# Exploring a minibinder's interface with a RusA endonuclease

The target is a RusA family crossover junction endodeoxyribonuclease from Nitrospirota, possibly one domain of the full protein. Enzymes of this family cut four-way DNA junctions.

Target sequence: MSAQELFLTLPIPPSINHQYATVNGRRILSSKGRHYKTTVAQLIMSTLTSSSLRSVLLENLHTHTLTLSVWFYFTSALRRDIDGGLKIAQDAICNAMEINDNRITTLHLYKAIDKDSPRMECALSIVQSSPLSRQKRKTAQRQSSQPSHFPFHRTRQ

The starting design is a 63-residue minibinder: QTYLEQYREFAKESIAELNAEYGTKDWIAAVLRMVDEDGKPYFRPTLLNTKTGEIKIREKPVN

Co-folded model of the target and the binder:
């Protein structure tokens, strides 16, 4: 079974200064930050609930390292920090997928201008390195007595 | 040649259709590649209205 990709088209997250508010000397998640995270969670949960490969996808997400690619499309050339919304978006995605963000071992960030459709596009991909558990290289049953016309009798491993 | 461009295209098309239908810009999307019982891949965009929380699901076969 090949790896699955999840693709998201999301709103641009609120800026860092609007993601959190200071209340009684503390930084707490603002209403805009909370709405953003809830919105992402609702979208992802709805998507996963309807997937026929849900159990395989979740197992892969929980047992492999991941790549996250992010494209920010801003309405103008006015500079915003390209990574200013990354943290809240990554947190929202990882929380909804129930994965630790330390499983994302590769991150690609891109920025572009699109006056008509400001957005953030994300792709979450599974890295097909060896799984973290239960990798048994030698399967004694691999040589099954299938009537192959050309049995591999060379031992290279 | 990856599926990424197909995901992107299906998301944009589905969002544009719902935004136009509702007269809004409030729709966002997730696209996951599905495999049917015959092993044939297809795309299922799931769309969410960010203001109302409404969910729409659209299915499209992979060409």
């Amino acid at each position: 079974m090949s790896a699955q990709e999840l693709f998201l088209t999301l709103p641009i997250p609120p800026s860092i200064n609007h993601q959190y508010a200071t209340v009684n000397g503390r930084r707490i998640l603002s209403s805009k930050g909370r709405h953003y995270k809830t919105t992402v969670a609702q979208l992802i949960m709805s998507t996963l609930t309807s997937s026929s490969l849900r159990s395989v996808l979740l197992e892969n997400l929980h047992t492999h390292t991941l790549t996250l690619s992010v494209w920010f499309y801003f309405t103008s050339a006015l500079r915003r920090d390209i990574d200013g919304g990354l943290k809240i978006a990554q947190d929202a995605i990882c929380n909804a997928m129930e994965i630790n963000d330390n499983r994302i071992t590769t991150l690609h960030l891109y920025k572009a201008i699109d006056k008509d459709s400001p957005r953030m596009e994300c792709a979450l991909s599974i890295v097909q390195s060896s799984p973290l558990s239960r990798q048994k290289r030698k399967t004694a049953q691999r040589q099954s007595s299938q009537p192959s016309h050309f049995p591999f009798h060379r031992t290279r491993q | 040649q990856t599926y990424l461009e197909q995901y992107r295209e299906f998301a944009k098309e589905s969002i544009a259709e719902l935004n136009a239908e509702y007269g809004t810009k409030d729709w966002i999307a997730a696209v996951l590649r599905m495999v049917d019982e015959d092993g044939k891949p297809y795309f299922r965009p799931t769309l969410l209205n960010t203001k109302t929380g409404e969910i729409k699901i659209r299915e499209k076969p992979v060409n």

The site includes a target strand running from Glu5 to Leu10, residues Trp71 and Glu121 on other strands, and a helix bearing Leu43, Ser46 and Thr47. The binder meets it with one helix and three strands.

All structures here are models, and calculation rather than experiment decides whether a swap helps, harms or leaves binding alone. Each trial is compared with the parent sequence, the best design up to that point, and its swaps are kept only if it replaces that parent.

## Y7L+R8F

Can two hydrophobic residues serve in the binder's helix? Its Tyr7 rests against the target's Glu5 and Phe7, while its Arg8 lies against Phe7 and forms a salt bridge with Glu121.

Predicted affinity is far lower, and the model finds no reliable binding arrangement. Phenylalanine cannot form the salt bridge and leucine lacks tyrosine's ring, so either swap could be responsible.

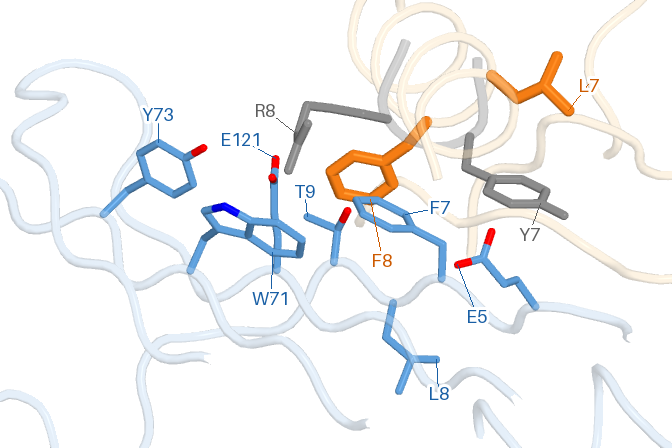
Y7L+R8F overlaid on the parent's pose, with old side chains gray, new ones orange, and target residues, including Glu5, Phe7 and Glu121, blue. Each close-up shows one of several predicted models, with close polar atoms joined by dashes; only those that persist from model to model count as bonds in the text.

## R8W

What if the binder's Arg8 alone becomes aromatic, offering a broad ring to the target's Phe7 but no charge to Glu121?

The calculation strongly disfavors tryptophan and cannot place the binder with confidence. Arginine combines a long stem for packing with a positive tip, and a bulky neutral ring probably cannot do both jobs.

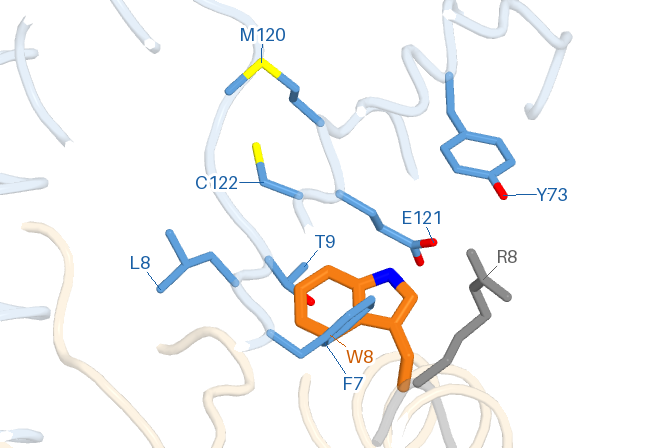
R8W overlaid on the parent's pose, with target Phe7, Tyr73 and Glu121.

## V31F+R33M

Would more hydrophobic surface suit the binder's first strand? Its Val31 pairs backbone to backbone with the target's Phe7, and its Arg33 hydrogen-bonds to Ser2 and the backbone of Ala3.

The pair is predicted to weaken binding greatly. Phe31 packs against the target's Phe7 and Leu8, but Met33 only grazes the target strand. The binder shifts, and its Arg8 and Ala11 lose their packing on Phe7. The new ring may crowd out the helix, though the lost hydrogen bonds could also matter.

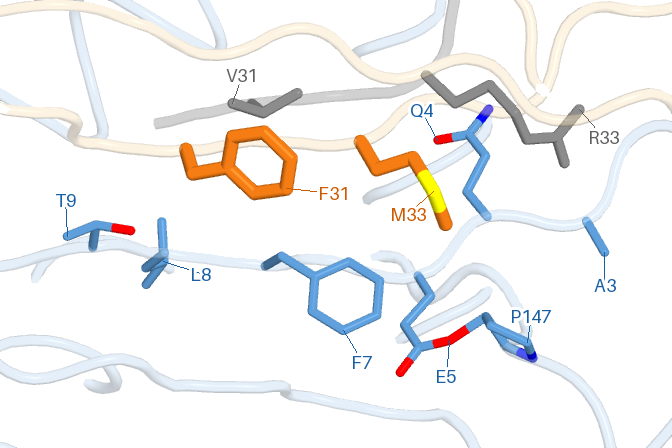
V31F+R33M with target Ala3, Glu5, Phe7 and Leu8.

## A29N

The binder's Ala29 makes a backbone hydrogen bond with the target's Thr9. Does the side chain matter when the backbone makes the contact?

Asparagine is predicted to be highly damaging, leaving no dependable model of the complex. A larger, polar group may not fit where the two strands come together.

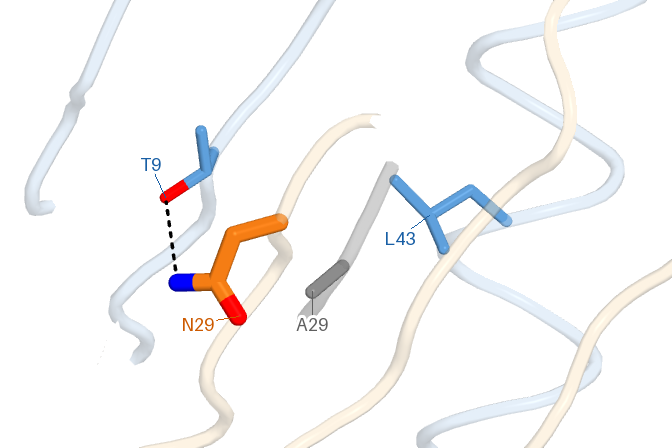
A29N with target Thr9 and Leu43.

## R8K+R33E

Can lysine stand in for the binder's Arg8 against the target's Phe7 and Glu121, while glutamate replaces Arg33 beside Ser2 and Ala3?

Predicted binding is sharply reduced, and the binder's placement becomes uncertain. Lysine keeps the charge but lacks arginine's flat, branched tip, while glutamate cannot donate the hydrogen bonds that arginine can. This trial cannot tell us whether lysine alone would do.

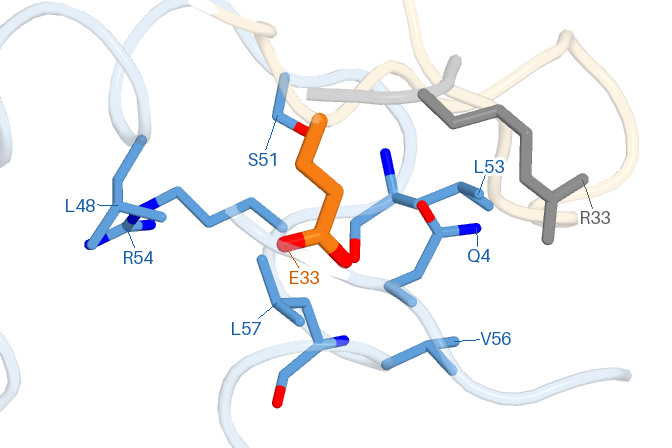
R33E overlaid on the parent's pose, with target Gln4, Leu53 and Arg54.

## R8A+R44G

What happens when two binder arginines are cut short? Arg8 touches the target's Phe7 and Glu121, and Arg44, on the second strand, rests on Ser50 and hydrogen-bonds to its backbone.

Together the swaps are predicted to be severely damaging, and no convincing complex emerges. They remove side-chain contacts in two parts of the site, and glycine may also loosen the binder's strand.

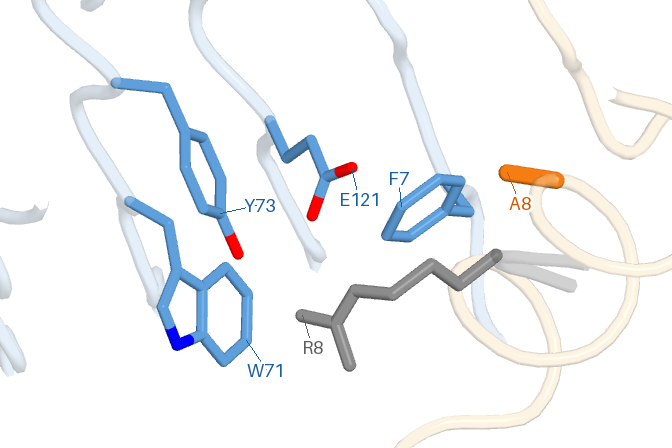
R8A overlaid on the parent's pose, with target Phe7, Trp71 and Glu121.

## M34R

The binder's Met34 only brushes the target's Ser51. How does a long, positive side chain fare beside this loop?

Predicted affinity falls steeply, with no trustworthy pose. Methionine's faint contact does not explain so large a loss, although the target's nearby Arg54 might make positive charge unwelcome.

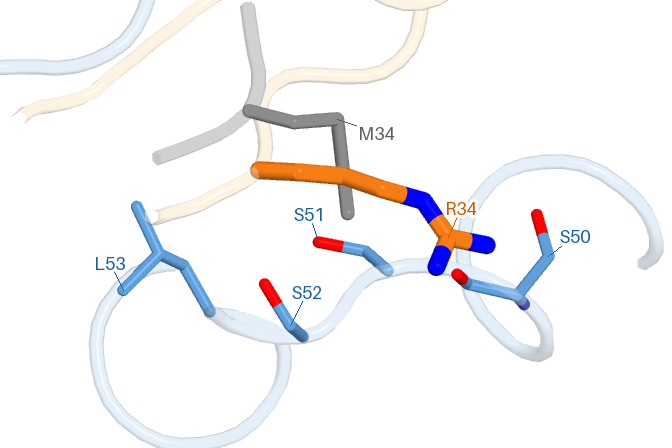
M34R overlaid on the parent's pose, with target Ser51, Ser52 and Leu53.

## A29H

Can a histidine ring sit at the binder's Ala29, where the backbone pairs with the target's Thr9?

The swap is heavily disfavored by the calculation, which cannot settle on a bound arrangement. Like asparagine, histidine is larger and more polar than alanine, suggesting that this position needs a small, nonpolar side chain.

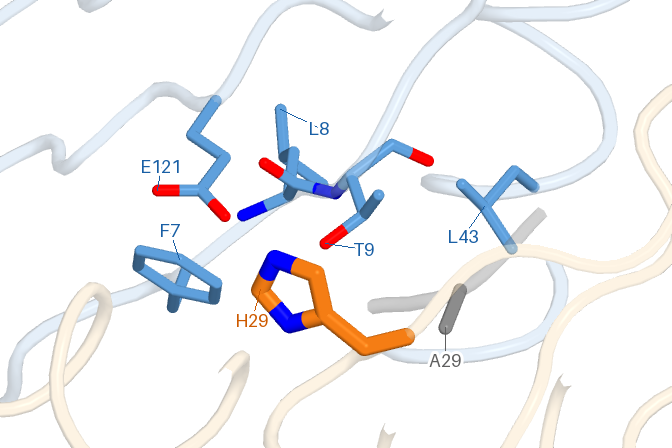
A29H overlaid on the parent's pose, with target Phe7, Leu8 and Thr9.

## A30G+M34E

The binder's Ala30 packs against the target's Leu43 and Thr47, and its Met34 lightly touches Ser51. What follows from removing a methyl group at one position and adding a negative charge at the other?

The combination is predicted to strengthen binding and becomes the parent sequence. Glu34 rests against the target's Ser51 and hydrogen-bonds to Ser51 and Ser52. Gly30 makes only faint contact, while the binder's Leu48 gains packing on the target's Gln42. A carboxylate is a good acceptor for a serine-rich loop, and glycine may let the surfaces settle together, but neither swap is tested alone.

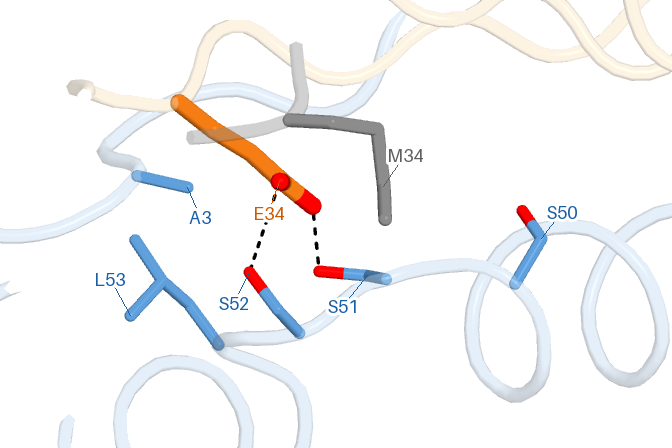
M34E with target Ser50, Ser51 and Ser52.

## I15H+F43Y

Is there a place for more polar side chains at the binder's Ile15, which leans on the target's Thr9, and Phe43, which has no consistent target contact?

Predicted binding is greatly reduced. His15 still touches Thr9, and Tyr43 still lacks a steady partner. New hydrogen bonds link the binder's Arg8 and Lys25 to the target's Tyr73 and Asp116 backbone, respectively, while the binder's Leu32 loses packing on Thr47. These contacts hardly explain the loss; the binder's own packing may suffer.

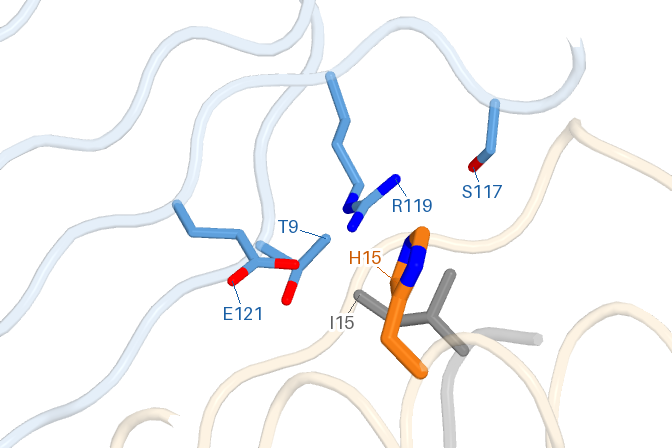
I15H with the parent binder overlaid on the new pose, and target Thr9, Arg119 and Glu121.

## G30V

The binder's Gly30 just skims the target's Phe7, Leu8, Leu43 and Thr47. What does a branched hydrophobic side chain do here?

Valine is predicted to weaken binding substantially. It packs against the target's Leu6, Leu8, Leu43 and Thr47, and the binder's Arg44 trades its hydrogen bond to the Ser50 backbone for one to Thr47's. The binder's Glu34 loses its Ser51 packing and Ser52 hydrogen bond. Valine may act as a wedge, gaining local contact at the expense of contacts farther away.

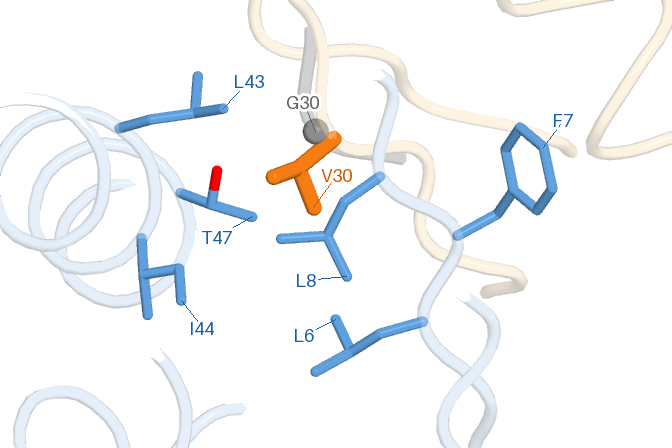
G30V with target Leu6, Leu8, Leu43 and Thr47.

## E34I+I55L

The binder's Glu34 hydrogen-bonds to the target's Ser51 and Ser52, while its Ile55 makes glancing contact with Ser46. How do isoleucine and leucine compare in these roles?

Predicted affinity is lower. Ile34 packs against the target's Met1 and Leu53, and Leu55 against Ser46. The binder shifts, gaining a backbone bond to Glu5 but losing some packing on Glu5, Leu6 and Phe7. The new contacts may not repay the lost serine hydrogen bonds, though Leu55 could share the blame.

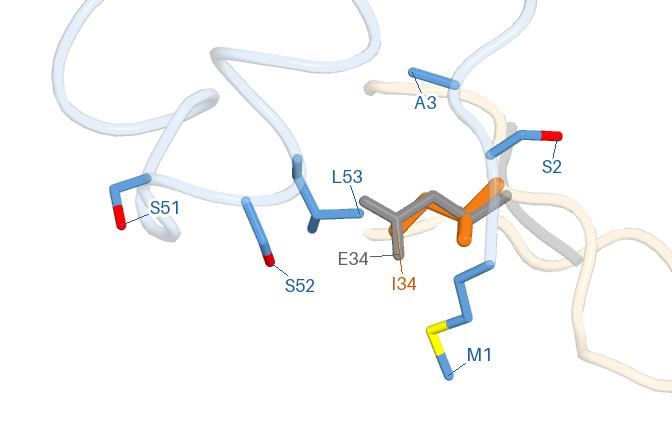
E34I with target Met1, Ser51, Ser52 and Leu53.

## E34Y+L48V

Could tyrosine's hydroxyl take over from the binder's Glu34 at the target's Ser51 and Ser52, while valine replaces the binder's Leu48 against Gln42 and Leu43?

The calculation disfavors this pair. Val48 keeps the same partners, but Tyr34 lies against the target's Met1 and Leu53 instead of bonding to the serines. Despite some gains elsewhere, the binder's Arg44 also lets go of Ser50. Weaker engagement of the serines is a plausible cause, though valine's effect is not isolated.

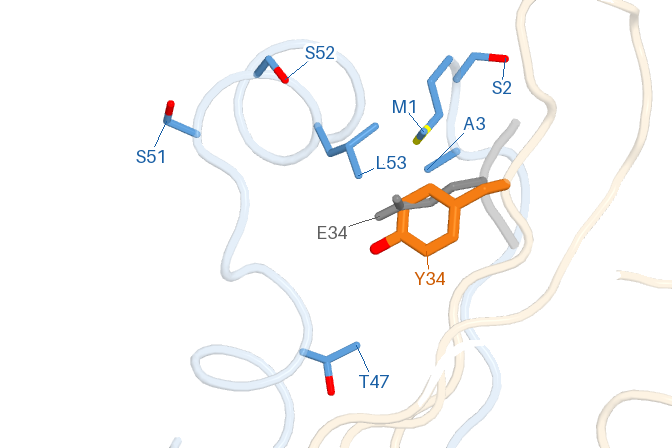
E34Y with target Met1, Ser51, Ser52 and Leu53.

## L32A

The binder's Leu32 nestles among the target's Leu6, Thr47 and Leu57. Is alanine enough for this spot?

The swap is predicted to be very damaging, and the model no longer docks the binder convincingly. Alanine probably leaves a gap in a largely hydrophobic patch that leucine fills.

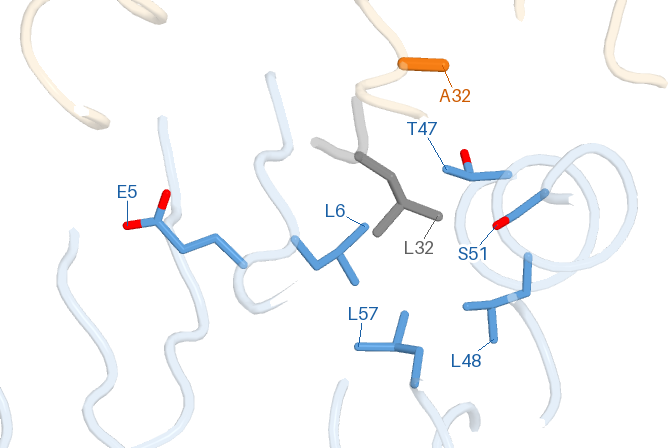
L32A overlaid on the parent's pose, with target Leu6, Thr47 and Leu57.

## E37I

The binder's Glu37 sits in a loop and makes no lasting contact with the target. Is it free to become hydrophobic?

Predicted affinity is much lower, with no reliable bound structure. Interface contacts offer no explanation. Isoleucine, branched close to the backbone, may suit the binder's loop poorly.

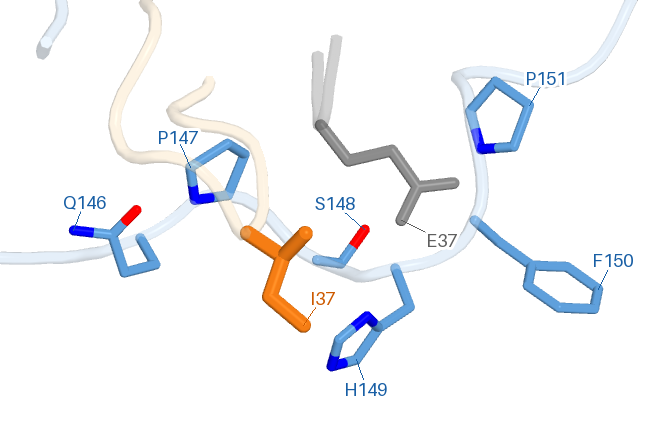
E37I overlaid on the parent's pose, with target Pro147, His149 and Phe150.

## R8P+K60L

In this parent, the binder's Arg8 packs against the target's Phe7, Trp71 and Glu121 and keeps its salt bridge, whereas Lys60 has no regular partner on the target. What do proline and leucine do in their places?

Predicted binding is drastically reduced, and the pose is unresolved. Proline removes the salt bridge and tends to break helices. That is a likely cause, although Leu60 may contribute.

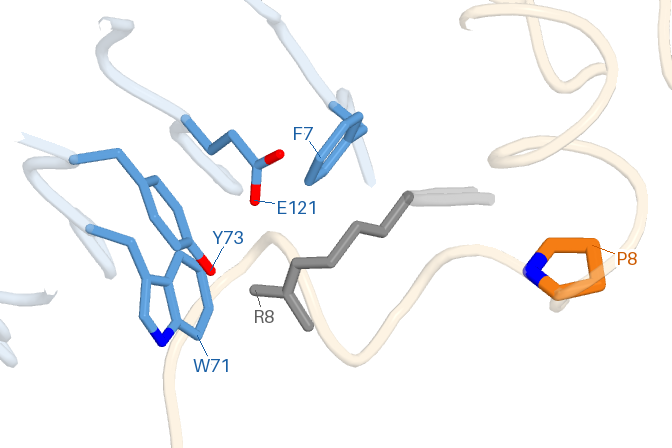
R8P overlaid on the parent's pose, with target Phe7, Trp71 and Glu121.

## F10D+R33F

The binder's Phe10 has no stable target contact, and its Arg33 now only grazes the target's Ala3, Gln4 and Glu5. Can they become aspartate and phenylalanine?

These swaps are strongly disfavored by the calculation, which yields no credible pose. Such slight contacts explain little. Aspartate may destabilize the binder's helix, or phenylalanine may suit the polar target residues poorly.

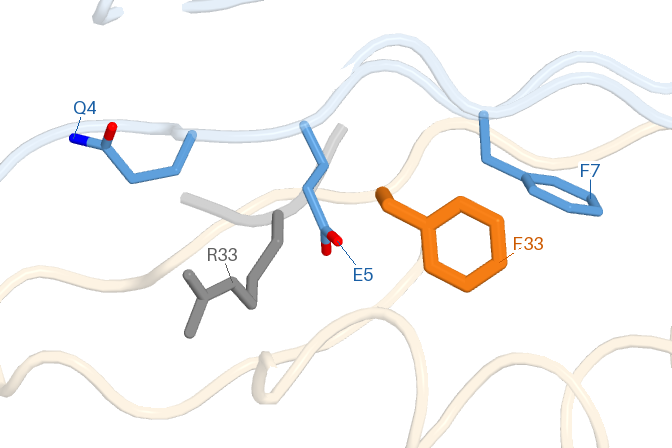
R33F overlaid on the parent's pose, with target Gln4, Glu5 and Phe7.

## V35I

The binder's Val35, on the first strand, touches the target's Met1. What difference does one extra carbon make?

Isoleucine is predicted to be advantageous, and this variant becomes the parent sequence. Ile35 packs against the target's Leu53 instead. It keeps valine's strand-friendly branching, and its longer reach probably gives a better hydrophobic contact with the loop.

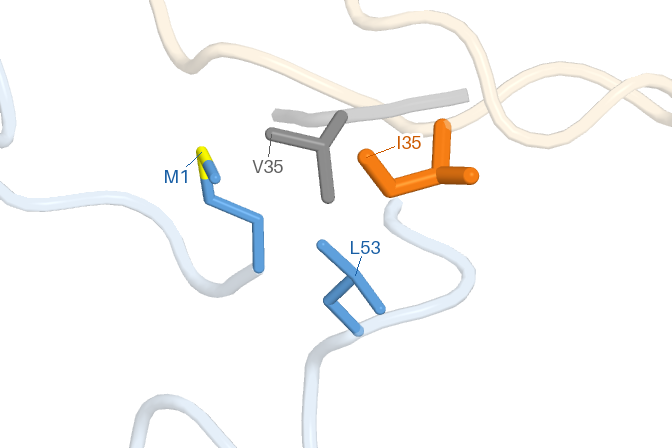
V35I with target Met1 and Leu53.

## R44Q

The binder's Arg44 lies against the target's Ser50 and hydrogen-bonds to its backbone. Can a shorter, neutral hydrogen-bond donor do the same?

Glutamine is predicted to weaken binding. Gln44 finds no steady partner, and despite a few new contacts elsewhere, the binder's Tyr7 loses its bond to the target's Glu5 backbone and its Ile55 loses packing on Ser46. Arginine's reach seems useful here.

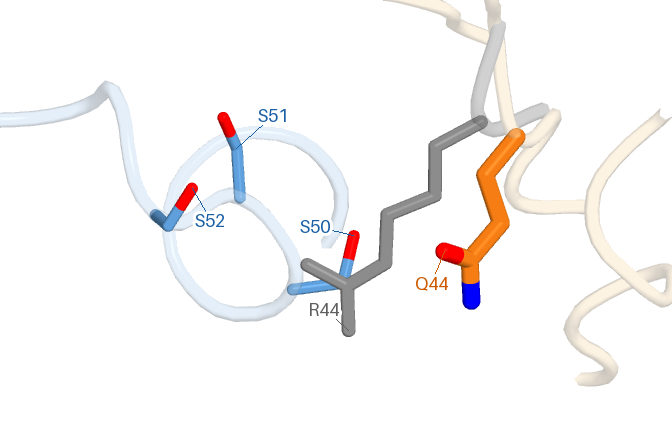
R44Q with target Ser50, Ser51 and Ser52.

## What this target wants from a binder

The best design overall carries A30G+M34E+V35I. Its predicted binding is improved over the starting design, and its interface is modelled with confidence.

Final sequence: QTYLEQYREFAKESIAELNAEYGTKDWIAGVLREIDEDGKPYFRPTLLNTKTGEIKIREKPVN

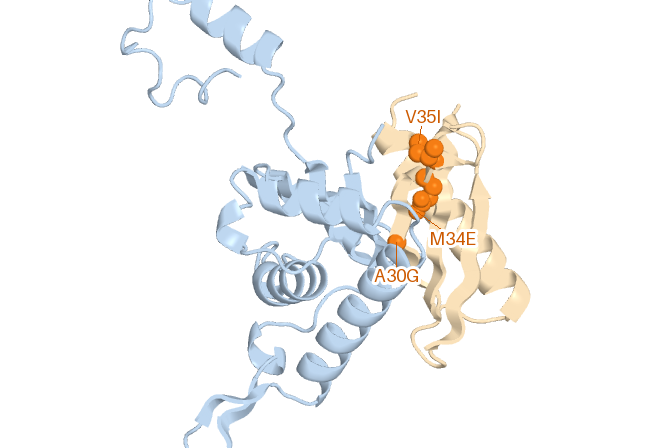
The final complex, with the target pale blue, the binder pale orange, and side chains that differ from the start as orange spheres.

The predictions favor a binder strand that pairs with the target's edge, with binder Ala29 and Val31 bonding to the backbones of Thr9 and Phe7. Small side chains suit binder positions 29 and 30, while position 32 needs a hydrophobic residue such as leucine to reach the target's Leu6, Thr47 and Leu57.

In the helix, binder Leu4, Tyr7, Arg8 and Ala11 cover the target's Phe7, and Arg8 also pairs with Glu121. Every variant lacking that arginine fares much worse in the calculation, though only tryptophan is tried alone. The binder's Ile28, Thr46, Leu48 and Ile55 pack along the target's helix.

Around the target's Ser50 to Leu53, the models favor arginine at binder position 44 for the Ser50 backbone, isoleucine at 35 for Leu53, and glutamate at 34 for Ser51 and Ser52, the last introduced together with Gly30.

The predictions argue against added bulk at binder positions 29 and 30, a shortened side chain at 32 or 44, and arginine at 34. They also caution against treating additional contacts as proof of progress, or assuming that a residue with no target contact, such as the binder's Glu37, can be swapped freely.